# Designing a nanobody against an ArnR1-like protein

The target is an ArnR1-like winged helix-turn-helix domain-containing protein from Pyrobaculum.

Target sequence: MIDVKDLASRITVADVAVLAVLFAYGGELAEGDLLYHVSKLGYDAELRYLWELKLVEFDAGYWRLTRRGVELLEAVDDVMKLFDRAKIRERIKAKK

Starting nanobody, numbered sequentially along the chain: EVQLVESGGGLVQAGGSLRLSCVASGIDVKNKLIAWYRQPPGNERDWVATIFRTLTSLADSVKGRFTVSRDNAKNTLYLQMNSLEPEDTATYYCWDVNRKIWGQGTLVTVSS

The two are predicted to dock like this:
């Protein structure tokens, strides 16, 4: 099992956006559709890098989320929920 | 030897509810990336929902009406469908994304 914390230091927000798009569309997408949806979010991503990290796989024209990729996405989602709670607390303290 | 078997489909009136089941054998669903798809008559399969552990995503067309869940003890995934509309008429499939295995499907017909 790959250490998610180590991976997090090596990926960008654009990389996470690729994983999130794949998850949101059933776990796989044709390359053109994937890049289209990622670009609509305002990101450019290097799919080969994600493939080298084994976060995605490529098969028969489709990019697919691996188990490892979805575990990273899950870990990022958990962290984002903590930031959202922290922002709410800080906004309440700073209100006014 | 890995199989996914959907059930729970049937005829239901618009506004009604159904719960679909996807029972797995040969694998544990606990840590698998599984998706629900549907194929309307004469059309291609459309993505409906994705689940991995507690992480879920739903198609915009079903948000607020459908939910997904998992019962690990029964090795079963569920798709709860509420406020059904005629446009929800389709054969519903579960799909193991990484094994690329489809179930046989279960037909849902929503009458107006």

Every structure and binding outcome here is a computer prediction, and none has been measured in the lab.

1. Q: True or false: relative to the starting nanobody, our initial baseline, S57D with N98L is predicted to favor binding. A: False; the pair is predicted to disfavor it strongly. In the baseline, S57 in CDR2 rests against the target's helical F23, and N98 in CDR3 hydrogen-bonds to the backbone of target L65. The new design cannot be placed reliably. Aspartate may bury a charge beside an aromatic ring, and leucine's side chain cannot hydrogen-bond, but their effects are not separated.

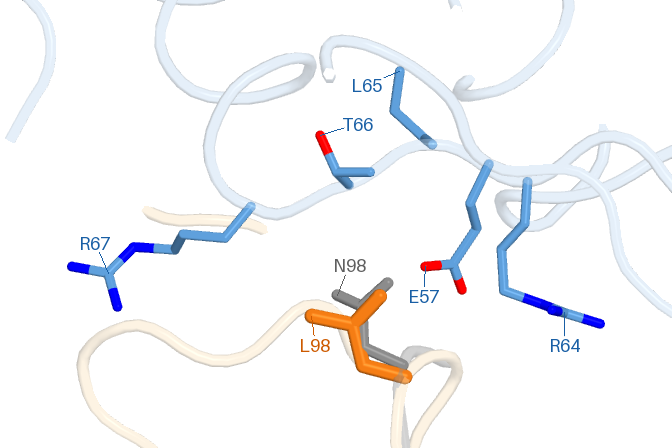
N98L overlaid on the baseline pose near target R64, L65, T66 and R67, with the old side chain gray, the new one orange and target residues blue. Dashes in these pictures mark polar contacts in a single prediction; a bond that most other predictions lack is treated as absent in the text.

2. Q: For L33V with T50S, which way does predicted binding move? A: Sharply downward. The binder's L33, in CDR1, touches target F23 and L65. Its T50, in CDR2, leans on F23 and hydrogen-bonds to the backbone of target F23 and G26. No dependable pose emerges after the change. Each mutation removes a carbon, so together they may leave F23 poorly covered.

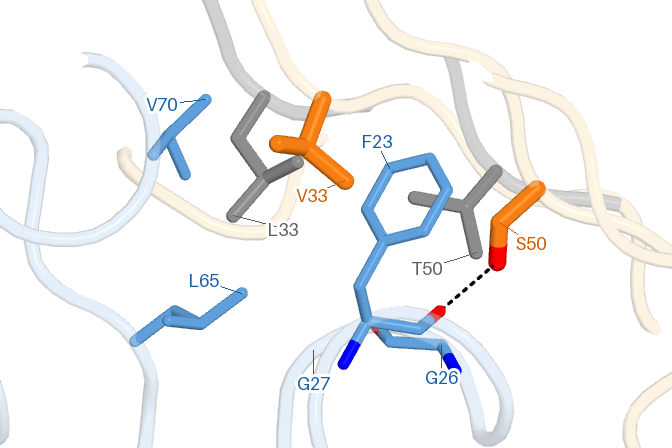
L33V and T50S with target F23, G26, G27, L65 and V70.

3. Q: True or false: S57I with V97E would boost predicted affinity. A: False; it drops steeply. The binder's S57 sits against target F23, while V97 in CDR3 lies on target G27 and R64. Glutamate near arginine sounds attractive, but the design has no trustworthy pose to show such a pairing. Branched isoleucine may crowd F23, or the new charge may be too enclosed.

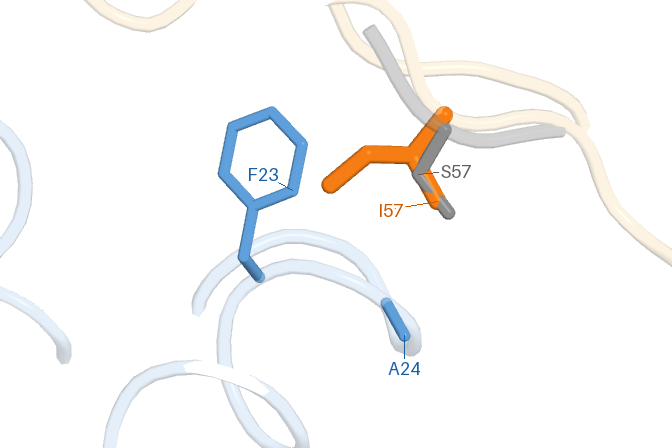
S57I overlaid on the baseline pose beside target F23 and A24.

4. Q: Would L33M with F52W make a stronger or weaker predicted binder? A: Much weaker. The baseline's L33 meets target F23 and L65, and its F52 in CDR2 lies across V70 and E71 on a target helix. Both replacements stay hydrophobic, yet the binding position becomes uncertain. Shape may be the problem, since tryptophan is bulkier and methionine longer and more flexible.

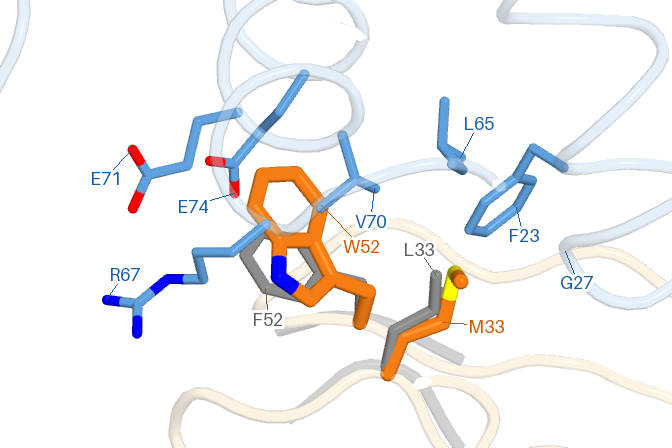
F52W and L33M overlaid on the baseline pose among target F23, L65, V70 and E71.

5. Q: Do A35E and F52M make the modelled association less stable? A: Yes, far less stable. The binder's A35 in CDR1 only grazes target G26, while F52 covers target V70 and E71. The prediction settles on no convincing arrangement. Glutamate could force a charge into a tight space, and methionine gives up the flat ring that lay against the helix.

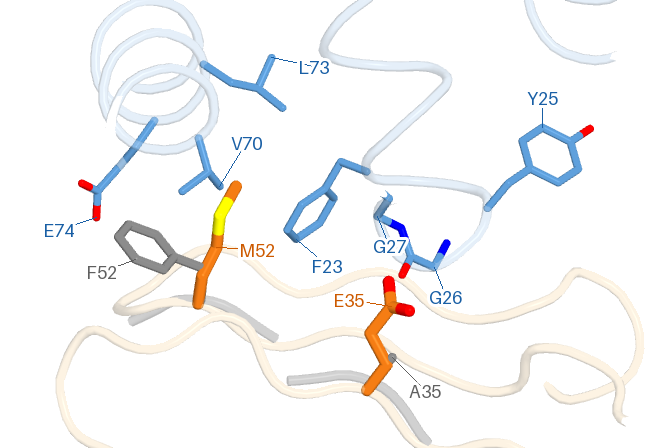
F52M and A35E overlaid on the baseline pose near target F23, G26 and V70.

6. Q: Rank V97H with N98F against the baseline: which is predicted to bind more strongly? A: The new design, which becomes the baseline. H97 keeps valine's contacts with target G27 and R64 and takes over the hydrogen bond to the L65 backbone that N98 used to make. F98 now lies against target T66 and R67. Nearby, the binder's N31 trades packing for a backbone hydrogen bond to R67, L33 shifts from target L65 to V70, and K32 comes near the like-charged R67. The pair seems to add buried surface while preserving a polar anchor.

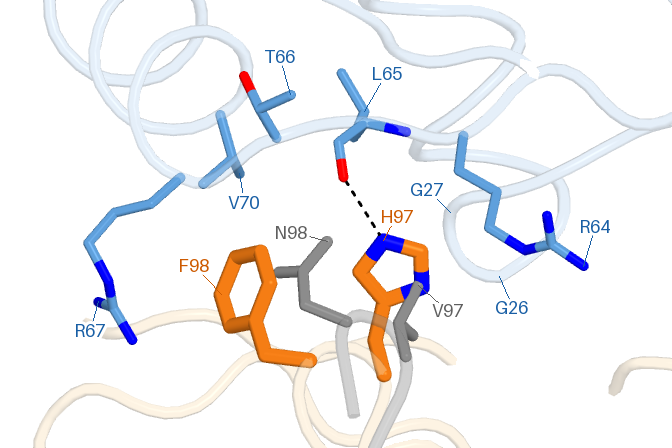
V97H and N98F with target G27, R64, L65, T66 and R67.

7. Q: True or false: relative to the baseline, S57A with K100R is predicted to favor binding. A: True, and both mutations carry forward. Like serine, A57 nestles against target F23 and A24, but without a hydroxyl to bury. In CDR3, this baseline's K100 lies beside target R64 with no salt bridge. R100 keeps that like-charged neighbor and pairs with E57 and D59 on the target's strand. Arginine's broad charged tip plausibly helps, though alanine may contribute too.

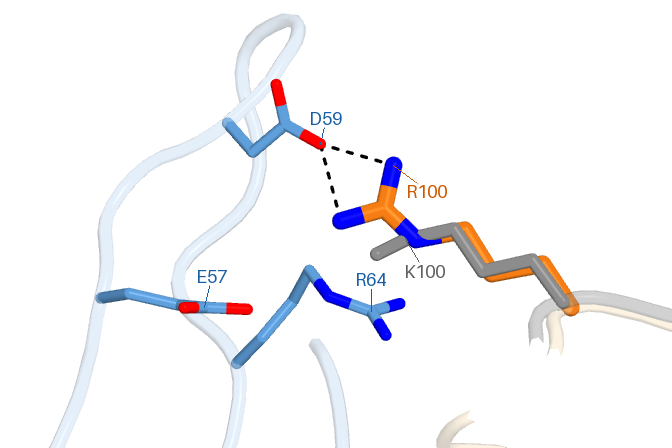
K100R with target E57, D59 and R64.

8. Q: For T50L with R99N, which way does predicted binding move? A: Upward, making this the new baseline. L50 gives up threonine's hydrogen bonds to the target backbone and fits against F23 and G26. Position 99 in CDR3 has no lasting target contact either way. The binder's W47 gains contact with target G26 and H97 a hydrogen bond to target R64, while L33 leaves target V70 and Y37 loses its bond to the target's Y25 backbone. A better nonpolar fit may outweigh the lost bonds, although R99N could act indirectly.

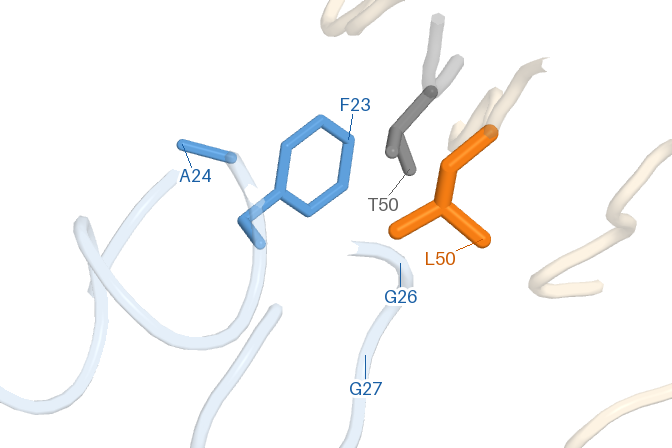
T50L with target F23, A24, G26 and G27.

9. Q: True or false: L50G with A57K would boost predicted affinity. A: False; it falls a long way. G50 hardly reaches target F23, which leucine covered, and the binder's F52 loses touch with that ring too. K57 still meets target F23 and A24 but brings a charge to a nonpolar patch. The likely picture is a hollow at one position and a poor chemical match at the other.

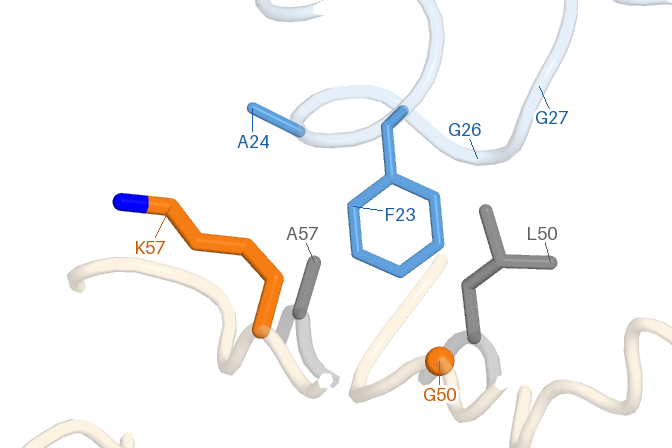
A57K and L50G with target F23, A24, G26 and G27.

10. Q: Would L50F with T56Y make a stronger or weaker predicted binder? A: Weaker by a wide margin. F50 keeps leucine's contacts with target F23 and G26 and extends to G27. Position 56 in CDR2 only brushes F23, before and after. Meanwhile the binder's L33 and F52 lose F23, and its L55 loses target D77. The larger ring at 50 may be wedging its neighbors away.

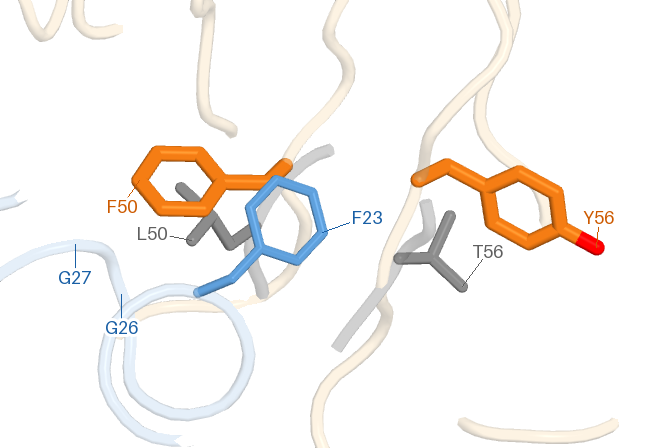
L50F and T56Y with target F23, G26 and G27.

11. Q: Do I51L and A57I make the modelled association less stable? A: Yes, much less, and the pose is no longer well defined. The binder's I51 in CDR2 makes no persistent target contact, so any effect there is probably on the loop's shape. A57 sits directly against target F23 and A24, where isoleucine may be too large, as suspected in design 3.

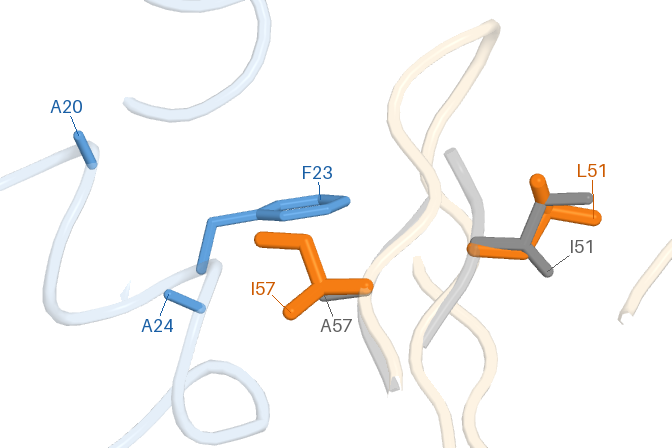
A57I and I51L overlaid on the baseline pose near target A20, F23 and A24.

12. Q: Rank K32D with A57Y against the baseline: which is predicted to bind more strongly? A: The baseline, by far. K32D in CDR1 removes a positive charge near target R67, but the aspartate finds no regular partner. Y57 touches target F23 and A24 as alanine did, while the binder's F52 comes off F23. Relieving repulsion would normally help, so suspicion falls on tyrosine's bulk, though it is not tested alone.

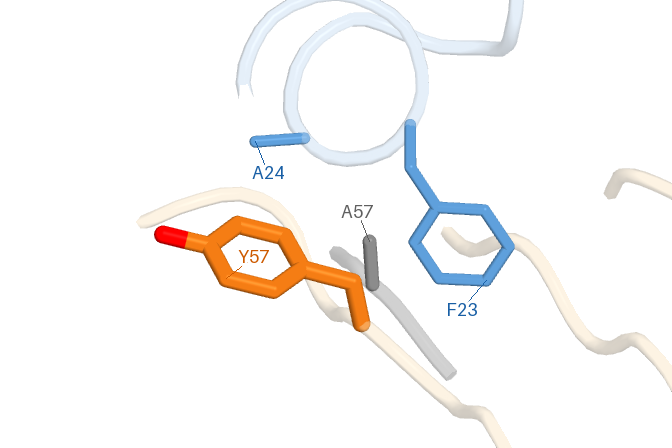
A57Y with target F23 and A24.

13. Q: True or false: relative to the baseline, I51A with H97F is predicted to favor binding. A: False; it is predicted to hurt badly, leaving no reliable pose. The baseline's H97 rests on target G27 and R64 and hydrogen-bonds to R64 and the L65 backbone. Phenylalanine keeps a ring but lacks the nitrogens for side-chain bonds. Shrinking the binder's I51, which has no stable target contact, could also loosen CDR2.

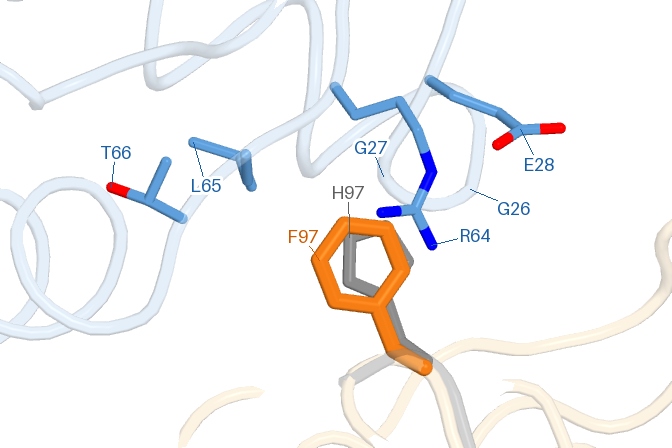
H97F overlaid on the baseline pose near target G27, R64 and L65.

14. Q: For L33F with H97Y, which way does predicted binding move? A: Downward. F33 keeps target F23 and adds L65 and V70, and the binder's F98 also reaches V70. Y97 hydrogen-bonds to the backbone of target G27 and L65 but loses histidine's hold on R64. The binder's R100 parts from target E57 and D59, and N31 loses its bond to target R67. The added hydrophobic contact apparently cannot repay these polar losses.

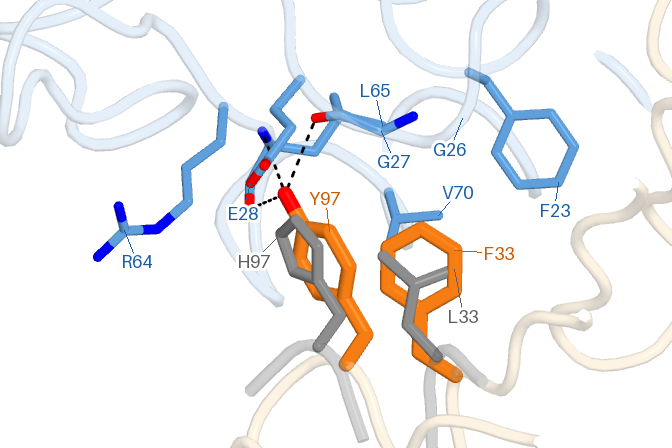
H97Y and L33F with target F23, G27, R64, L65 and V70.

15. Q: True or false: A57I with R100G would boost predicted affinity. A: False; it drops heavily, and the binder cannot be positioned with confidence. Isoleucine again replaces a small side chain facing target F23 and A24. Glycine removes the arginine that bridged to target E57 and D59 and lay along R64. Either change could be enough.

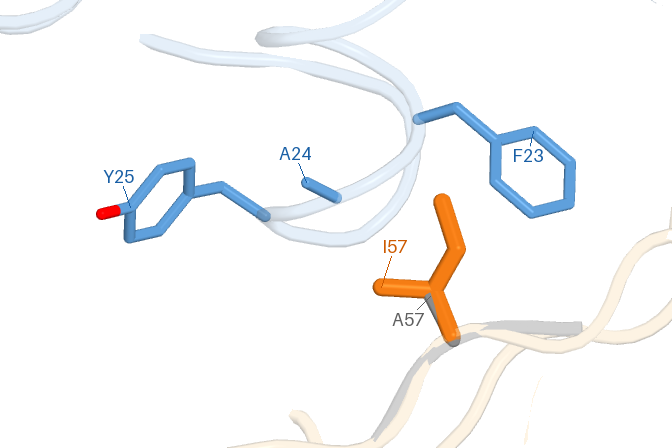
A57I overlaid on the baseline pose beside target F23, A24 and Y25.

16. Q: Would L50G with R100S make a stronger or weaker predicted binder? A: Far weaker. G50 keeps only a glancing contact with target F23, and the binder's F52 again loses that ring. S100 scarcely reaches target R64 and cannot replace arginine's salt bridges to target E57 and D59. The binder's H97 also drops a hydrogen bond to R64. Both the nonpolar and the charged parts of the interface seem to suffer.

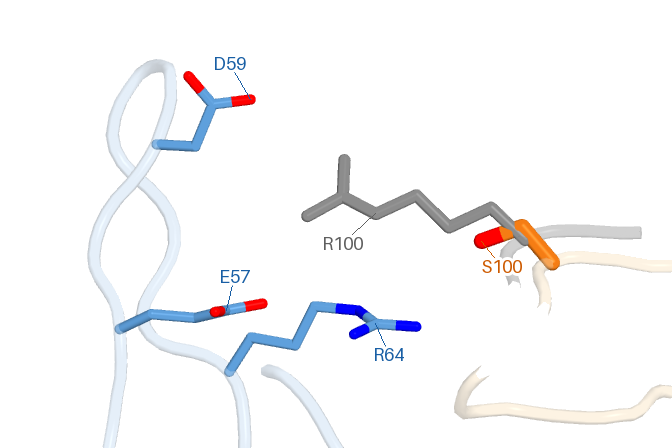
R100S with target E57, D59 and R64.

17. Q: Do L50T and H97V make the modelled association less stable? A: Yes, much less. Both restore starting residues. T50 regains its bonds to the backbone of target F23 and G26, while V97 touches target G27 and R64 without histidine's hydrogen bonds. The binder's R100 swaps target E57 and D59 for E28, L33 regains target L65, and L55 loses target E74. With N98 already replaced, neither 97 nor 98 now bonds to the L65 backbone, which may explain part of the drop.

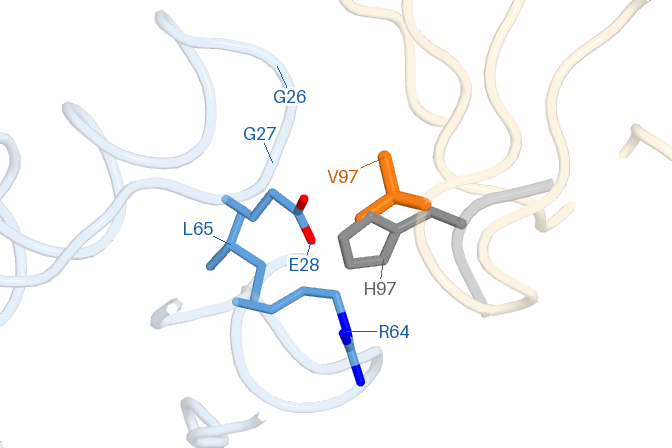
H97V with target G27, E28, R64 and L65.

The best overall is design 8, which carries T50L, S57A, V97H, N98F, R99N and K100R. It has a confidently modelled interface and is predicted to bind far better than the starting nanobody.

Final sequence: EVQLVESGGGLVQAGGSLRLSCVASGIDVKNKLIAWYRQPPGNERDWVALIFRTLTALADSVKGRFTVSRDNAKNTLYLQMNSLEPEDTATYYCWDHFNRIWGQGTLVTVSS

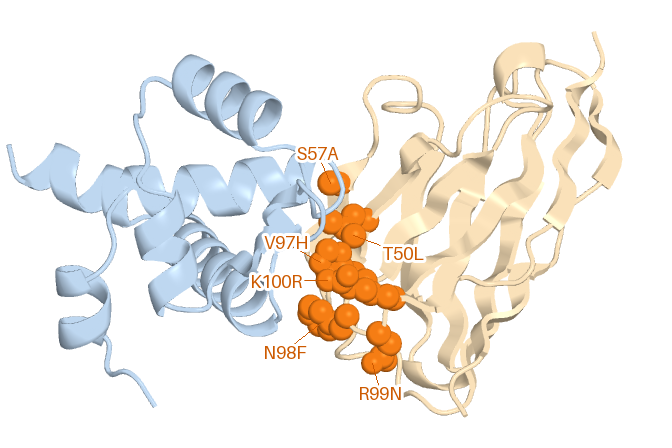
The whole final complex, with the target pale blue, the binder pale orange and side chains that differ from the start as orange spheres.

What does this target want from a binder? Mutations came in pairs, so preferences at single positions are inferences. The predictions favor a close nonpolar fit around target F23, supplied by the binder's L33, L50, F52, L55 and A57, with framework W47 against target A24 to G26. Position 50 appears to want a medium hydrophobic side chain and position 57 a small one. The binder's R53, never varied, forms salt bridges with target E71 and E74.

In CDR3, the predictions favor histidine at 97 to bond with target R64 and L65, phenylalanine at 98 against target T66 and R67, and arginine at 100 to reach target E57 and D59. They argue against bulk or charge at 57, glycine or phenylalanine at 50, short side chains at 100, and new packing that costs the CDR3 polar contacts. Every design that changed the binder's L33, I51 or F52 also lost predicted binding, so those are best left alone.